# Nanobody variants against a Sphingomonas thymidylate synthase

The nanobody covers a surface of Sphingomonas thymidylate synthase where an exposed strand runs beside helices bearing both nonpolar and acidic side chains.

Target sequence, possibly one domain of the protein: MARADLDTPVRRSTSAATAEIDGQLVALDINKGVCYGLNEVGTRIWGLIDAPMSARAISAILVDEYDVDQATAEEQTLDLILELLAAELAISA

Starting nanobody: QLQLVESGGGLVQAGGSMRLSCAASRNIVDYNMGWHRQAPGKQRELVAKITAFAIIYADSVKGRFTISRDNTKNTVYLQMNSLKVEDTAVYYCAAREPGRDLEYWGQGTQVTVSS

Modelled complex:
Amino acid sequence: MARADLDTPVRRSTSAATAEIDGQLVALDINKGVCYGLNEVGTRIWGLIDAPMSARAISAILVDEYDVDQATAEEQTLDLILELLAAELAISA
Amino acid sequence: QLQLVESGGGLVQAGGSMRLSCAASRNIVDYNMGWHRQAPGKQRELVAKITAFAIIYADSVKGRFTISRDNTKNTVYLQMNSLKVEDTAVYYCAAREPGRDLEYWGQGTQVTVSS
Repeated sequence: MARADLDTPVRRSTSAATAEIDGQLVALDINKGVCYGLNEVGTRIWGLIDAPMSARAISAILVDEYDVDQATAEEQTLDLILELLAAELAISA
Repeated sequence: QLQLVESGGGLVQAGGSMRLSCAASRNIVDYNMGWHRQAPGKQRELVAKITAFAIIYADSVKGRFTISRDNTKNTVYLQMNSLKVEDTAVYYCAAREPGRDLEYWGQGTQVTVSS
């Protein structure tokens, strides 16, 4: 059960099993029989949700750190957050 | 209004390789793109998905299949190595714009792996 909007704070699930290889999150093994590989920006987002953070706040950081506009950052960040919530790799805080 | 056309399927011997292509009728840079498959008598299942920040694989294909895209050609690929008879299915390309419920689907391409 995963509902969030741009302002919903989320954080990593404490039960998530992950590994980091060469600075990127590699293959999250979940109960649904799929594996995730996050790229550089996805891995940065994963790091930011070590403590509760909303997609809007994350997006502001990404706009500052990468050459991306706010609307695109918000749309794509929320999409990843929803994916992580559905996979139970993140939880609402 | 997004059209997806798969190609590259056919007959291949077990242990072999095959590359599927999915040509899109417009720019796909902001879409979540994926491959699904449906074997006879089974439900359609996710094979691989590529998003702005992640690539997702079904456990059954991890390490054997690779999804990629070439945004300059509006094309998504599925490289399939070490093919098994169990990989026999119709493979479908799919696209979804983040934040929208609408999914677009191709008509599918048959992949048959013989022993």

All structures and binding effects here are computed predictions, and experiments might show otherwise. Numbering is sequential along each chain, with no antibody scheme. Each variant edits the reference, meaning the best binder so far, and its edits carry forward only if it becomes the new reference.

## 1. F53Y

In the binder's CDR2, Phe53 shares a backbone hydrogen bond with target Asn39 and nestles among Val41, Gly42, Ile45, Gln76 and Leu80. Is the F53Y variant predicted to bind less well than the reference?

No, better binding is predicted, and this variant becomes the reference. Tyrosine keeps the ring and the same partners, so the contacts leave the hydroxyl's benefit unexplained.

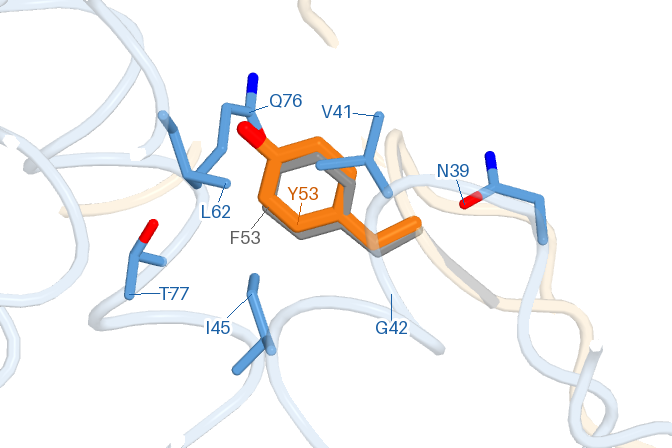
F53Y, with the old side chain gray, the new one orange, and target residues including Val41, Ile45 and Gln76 blue. Here and below, any dashes link polar atoms that lie close in one sampled model; the text goes by what most predictions agree on, which may be fewer bonds.

## 2. Y53I and I56V

Binder Tyr53 lies against the target's helices, and Ile56 against target Val34 and Tyr36. Is predicted binding tighter, looser or the same with Y53I and I56V?

Much looser. The variant cannot be placed reliably on the target. Both side chains shrink, so lost packing at either could be responsible.

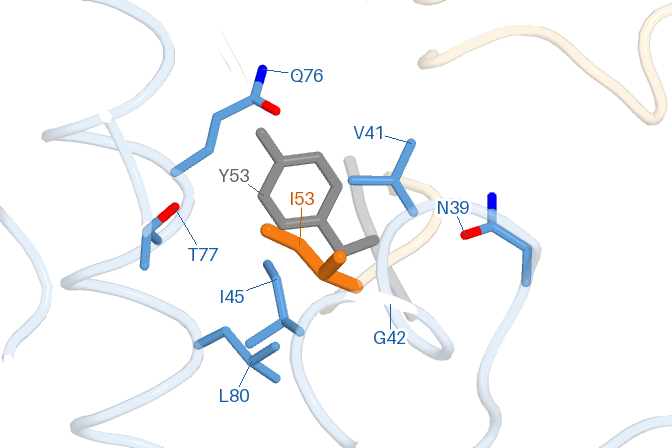
Y53I beside target Val41, Ile45 and Leu80.

## 3. R96L

Arg96, in CDR3, forms a salt bridge with target Asp79. Would R96L be a gain or a loss for modelled binding?

A loss. Leucine finds no lasting partner, and the missing charge pair probably explains the decline.

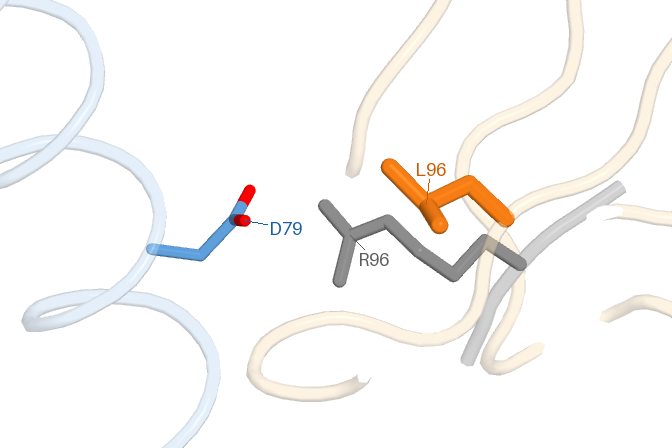
R96L beside target Asp79.

## 4. I56T and E97R

Binder Ile56 rests on target Val34 and Tyr36, while CDR3's Glu97 has no stable partner. Would one expect I56T with E97R to bind less well than the reference?

No, comparable binding is expected, and the reference stands. Thr56 keeps both neighbours, Arg97 forms a salt bridge with target Glu75, and binder Pro98 also meets Glu75. The two edits may offset each other.

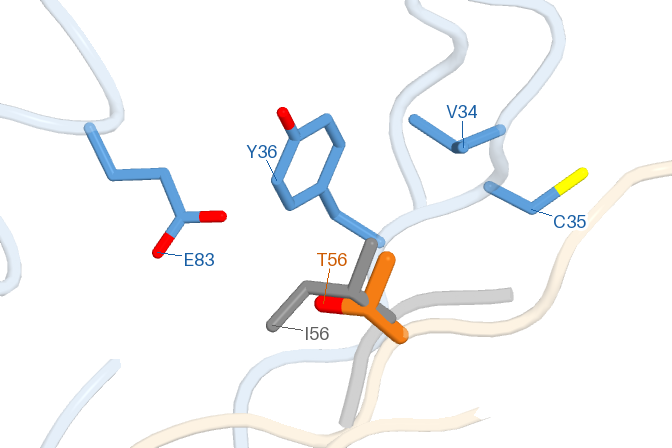
I56T beside target Val34 and Tyr36.

## 5. P98L

CDR3's Pro98 leans against target Asp79. What is the predicted verdict on P98L: tighter, looser or the same?

About the same. Leucine still touches Asp79, and binder Tyr53 gains a hydrogen bond to target Gln76. Proline's rigid ring seems dispensable here.

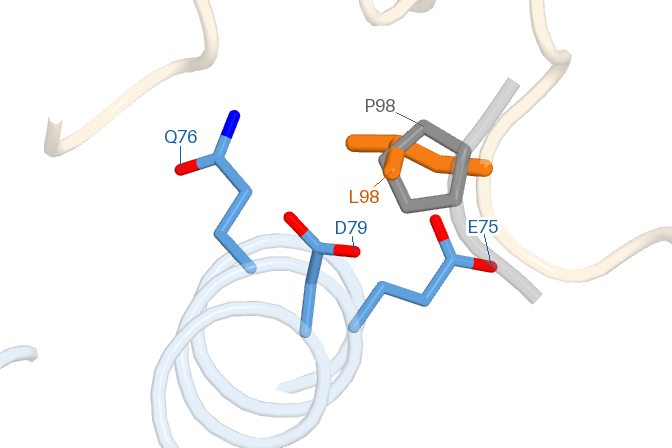
P98L near target Glu75, Gln76 and Asp79.

## 6. N32Y and A52L

CDR1's Asn32 hydrogen-bonds to target Asp79. CDR2's Ala52 touches target Gln76 and bonds through its backbone to Asn39. Would N32Y with A52L help or hurt predicted binding?

It hurts greatly, and no dependable binding arrangement emerges. Either larger side chain might crowd the target's helix.

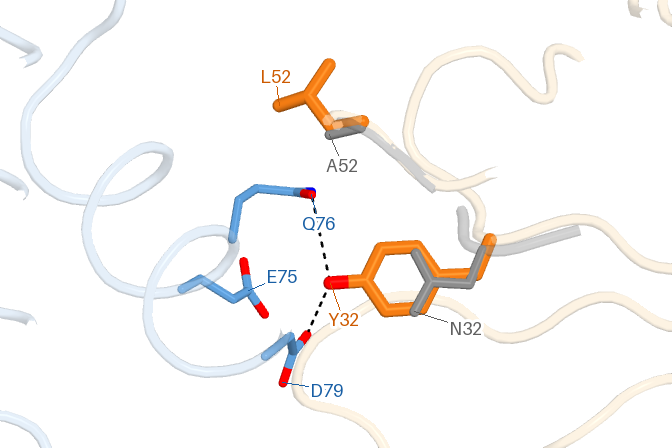
A52L and N32Y near target Glu75, Gln76 and Asp79.

## 7. T51N

CDR2's Thr51 only grazes target Asp79. Would weaker binding be expected after T51N?

Yes, far weaker binding is expected. Asn51 gains a hydrogen bond to Asp79, so the contacts do not explain the drop. Threonine's branched shape may support the local fold.

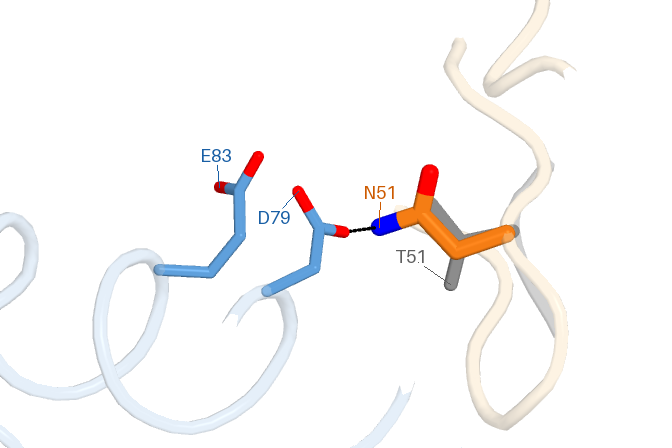
T51N near target Asp79 and Glu83.

## 8. Y53N and I55H

Binder Tyr53 sits against the target's helices, while Ile55 pairs its backbone with target Gly37. Should Y53N with I55H make modelled binding tighter, looser or no different?

Far looser. Both backbone bonds survive, but Asn53 packs only against target Gly42, and binder Arg96 loses its salt bridge. Removing the ring is a plausible cause, though His55 may contribute.

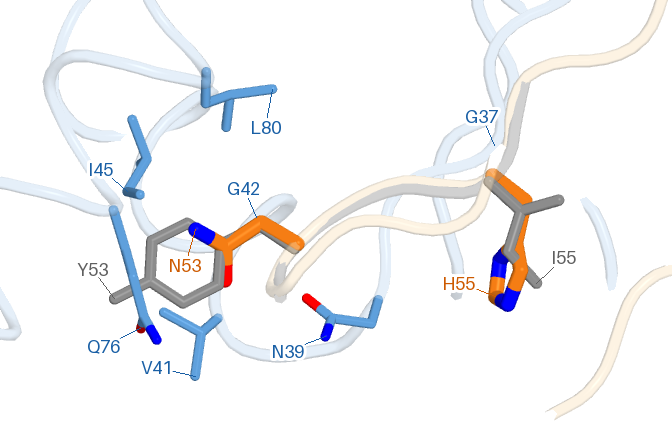
Y53N and I55H near target Gly37, Asn39 and Gly42.

## 9. Y53N and A54E

Next to the extensively packed Tyr53, binder Ala54 brushes target Gly37, Leu38 and Leu80. Would Y53N with A54E be a predicted gain or loss?

A large loss, with the binder's placement uncertain. Besides the missing ring, a charge beside the target's leucines may be costly.

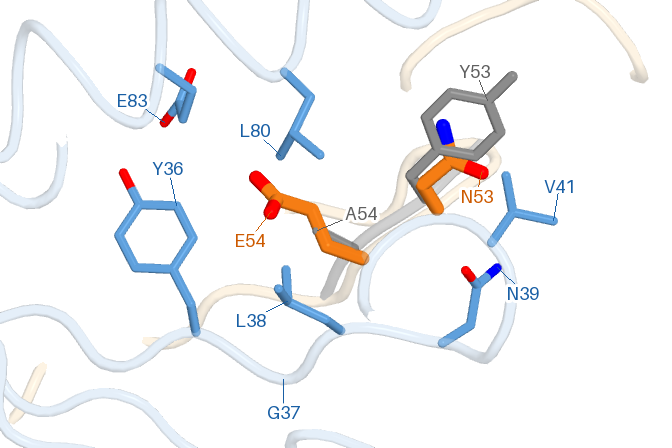
Y53N and A54E, overlaid on the earlier design's pose, near target Leu38, Leu80 and Glu83.

## 10. I55V and Y57A

Binder Ile55 and Tyr57 make backbone hydrogen bonds with target Gly37 and Cys35, respectively. Would one expect I55V with Y57A to weaken binding?

No, stronger binding is expected, and both edits enter the reference. The bonds persist, since strand pairing needs no large side chain. The contacts reveal neither why the pair helps nor which edit matters.

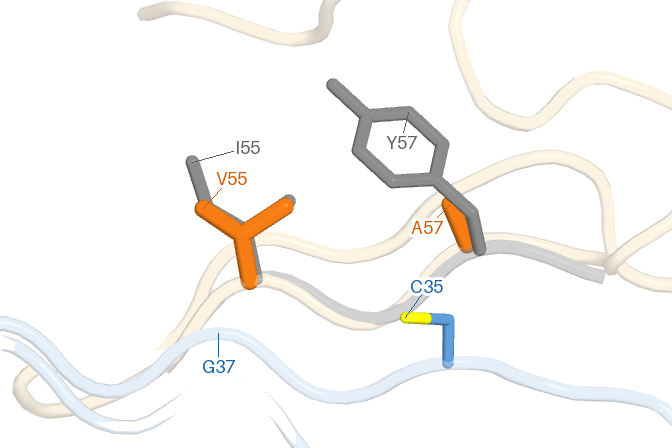
I55V and Y57A beside target Cys35 and Gly37.

## 11. A52S and A58N

Binder Ala52 contacts target Asn39 and Gln76, while Ala58 skims target Gly33 and Val34. Is the prediction for A52S with A58N tighter, looser or unchanged binding?

Essentially unchanged. Ser52 and the backbone of binder Asp30 gain hydrogen bonds to Gln76, and Asn58 stays peripheral. The new bonds may merely replace bonds to water.

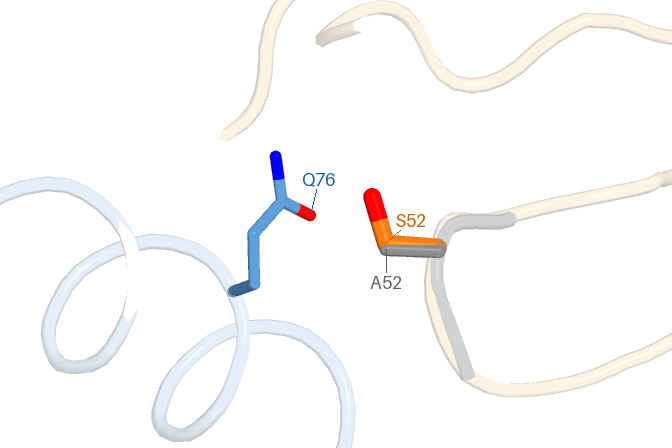
A52S beside target Gln76.

## 12. Y53G and A57Y

Binder Tyr53 now counts target Thr77 among its helical neighbours, and Ala57 pairs with target Cys35. Would Y53G with A57Y be a gain or a loss for computed binding?

A heavy loss, with no trustworthy placement. Glycine presumably leaves the ring's space empty, though restoring Tyr57 may also cost something.

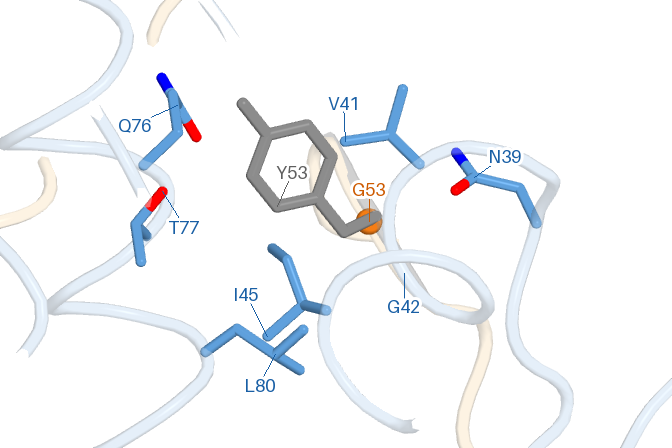
Y53G near target Val41, Ile45, Thr77 and Leu80.

## 13. I56T

Binder Ile56 covers target Val34 and Tyr36. Is weaker binding predicted for I56T alone?

Yes, much weaker binding is predicted. Threonine touches both residues, but its smaller, polar side chain probably suits them poorly. In variant 4, E97R may have compensated, or the different residues at 55 and 57 may have mattered.

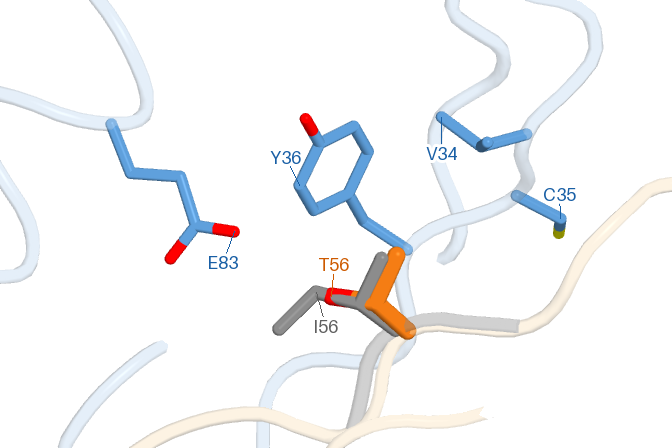
I56T near target Val34, Tyr36 and Glu83.

## 14. N32S and Y53F

Binder Asn32 hydrogen-bonds to target Asp79, and Tyr53 lodges against the target's helices. What is the predicted verdict on N32S with Y53F: tighter, looser or the same?

Far looser. Ser32 hardly reaches Asp79, and Phe53 loses the contact with target Thr77. Variant 1 suggests that removing the hydroxyl hurts, and the lost hydrogen bond may add to that.

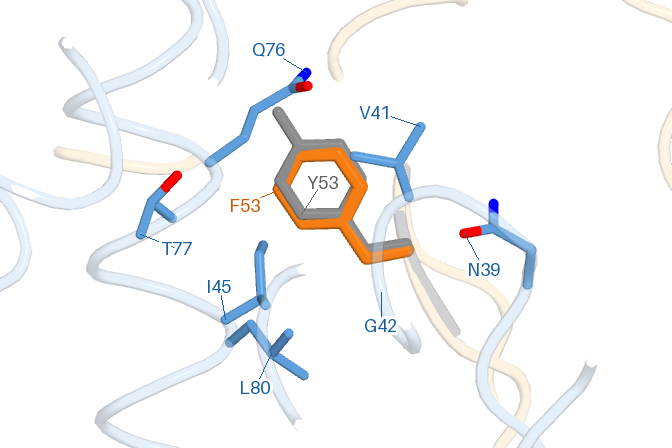
Y53F near target Ile45, Gln76 and Thr77.

## 15. A52N and R96N

Binder Ala52 meets target Asn39 and Gln76, while Arg96 pairs with target Asp79. Would A52N with R96N raise or lower predicted affinity?

Lower it. Asn52 keeps alanine's contacts, but Asn96 has no consistent partner. A new backbone bond from binder Gly99 to Asp79 apparently cannot make up for the salt bridge, although A52N may share the blame.

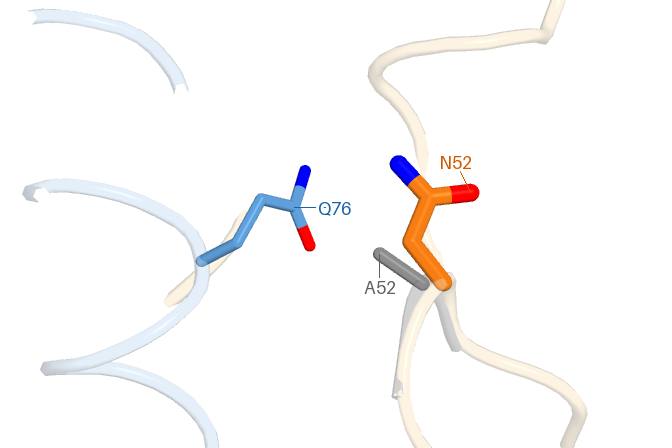
A52N beside target Gln76.

## 16. N32T and Y53N

Binder Asn32 bonds to target Asp79, and Tyr53 spans neighbours including target Val41 and Leu80. Would one expect N32T with Y53N to bind less well?

Yes, far poorer binding is expected, and no reliable complex emerges. This fits the other Y53N variants, though none tests that edit alone.

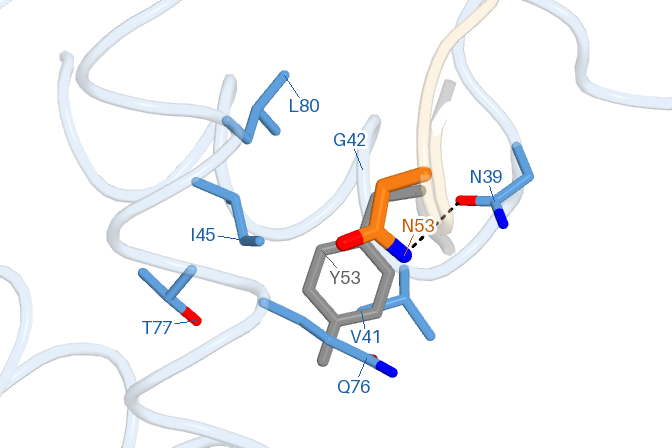
Y53N near target Val41, Ile45 and Leu80.

## 17. R96G and G99V

In CDR3, Arg96 holds its salt bridge to target Asp79, while Gly99 makes no persistent contact. Is modelled binding tighter, looser or the same with R96G and G99V?

Tighter, and both edits join the reference. The bridge disappears, but Val99 settles against target Leu78, Asp79 and Leu82, and its backbone hydrogen-bonds to Asp79. Binder Pro98 also reaches target Gln76. The new packing plausibly outweighs the lost bridge, perhaps aided by glycine's flexibility, but neither edit is tested alone.

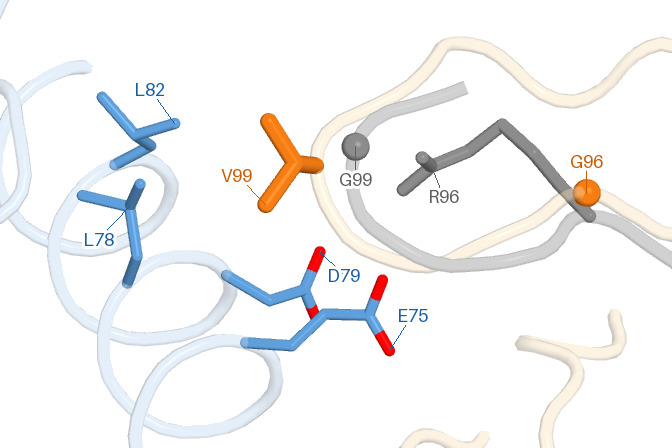
G99V and R96G near target Leu78, Asp79 and Leu82.

## 18. A54Q and I56V

Binder Ala54 lightly contacts target Gly37, Leu38 and Leu80, while Ile56 meets target Val34, Tyr36 and Glu83. Would A54Q with I56V be a predicted gain or loss?

A loss. Gln54 presses against both leucines, while Val56 no longer reaches Glu83. Either a polar group in nonpolar surroundings or reduced packing at 56 could explain it.

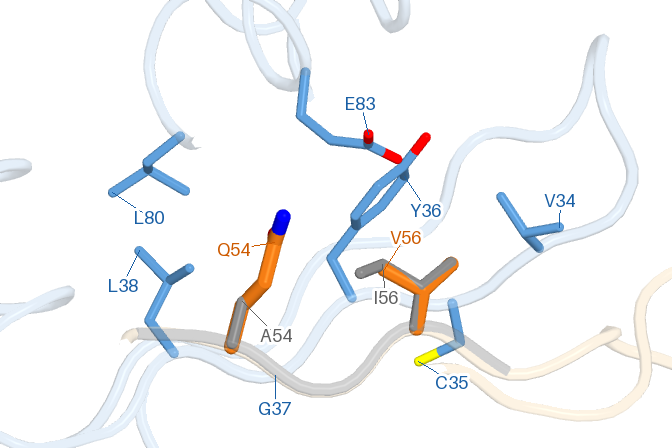
I56V and A54Q near target Tyr36, Leu38, Leu80 and Glu83.

## 19. A57L

Binder Ala57 pairs with the backbone of target Cys35. Is the A57L variant expected to bind less well than the reference?

No, comparable binding is expected, so alanine stays. Leucine keeps the backbone bond and adds no contact, suggesting that its side chain contributes little.

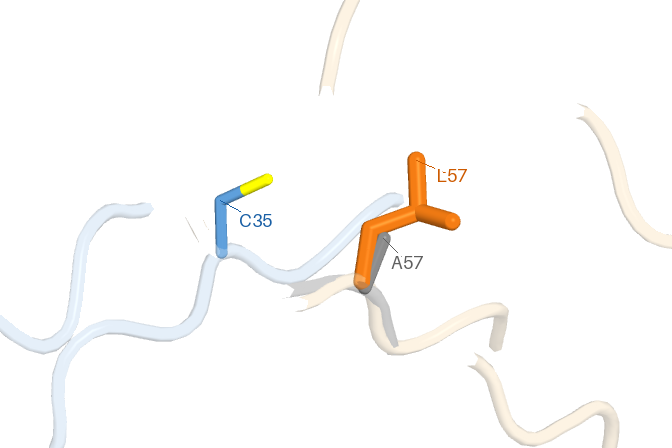
A57L beside target Cys35.

## What this target wants from a binder

Variant 17 is the best overall. It carries F53Y, I55V, Y57A, R96G and G99V and is predicted to bind far better than the start.

Final nanobody: QLQLVESGGGLVQAGGSMRLSCAASRNIVDYNMGWHRQAPGKQRELVAKITAYAVIAADSVKGRFTISRDNTKNTVYLQMNSLKVEDTAVYYCAAGEPVRDLEYWGQGTQVTVSS

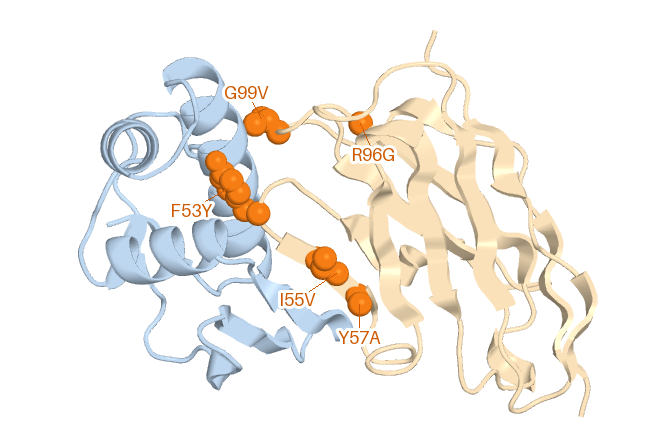
The final complex, with the target pale blue, the binder pale orange, and side chains that differ from the start as orange spheres.

The predictions favor a CDR2 whose backbone at 53, 55 and 57 pairs with target Asn39, Gly37 and Cys35. They prefer tyrosine at 53 against the helices and nonpolar isoleucine at 56 over target Val34 and Tyr36. Valine and alanine suffice at 55 and 57.

Along the acidic helix, the favored binder keeps Asn32 bonded to target Asp79 and Lys49, never varied, paired with target Glu83. Val99 against target Leu78 and Leu82, together with Gly96, is preferred to the Arg96 salt bridge.

The predictions discourage losing the ring at 53, threonine alone at 56, asparagine at 51, and removing Arg96 without new packing. Replacing Asn32 or putting larger polar residues at 54 also looks unfavorable, though only paired edits support this. An extra hydrogen bond is no assurance of better predicted binding.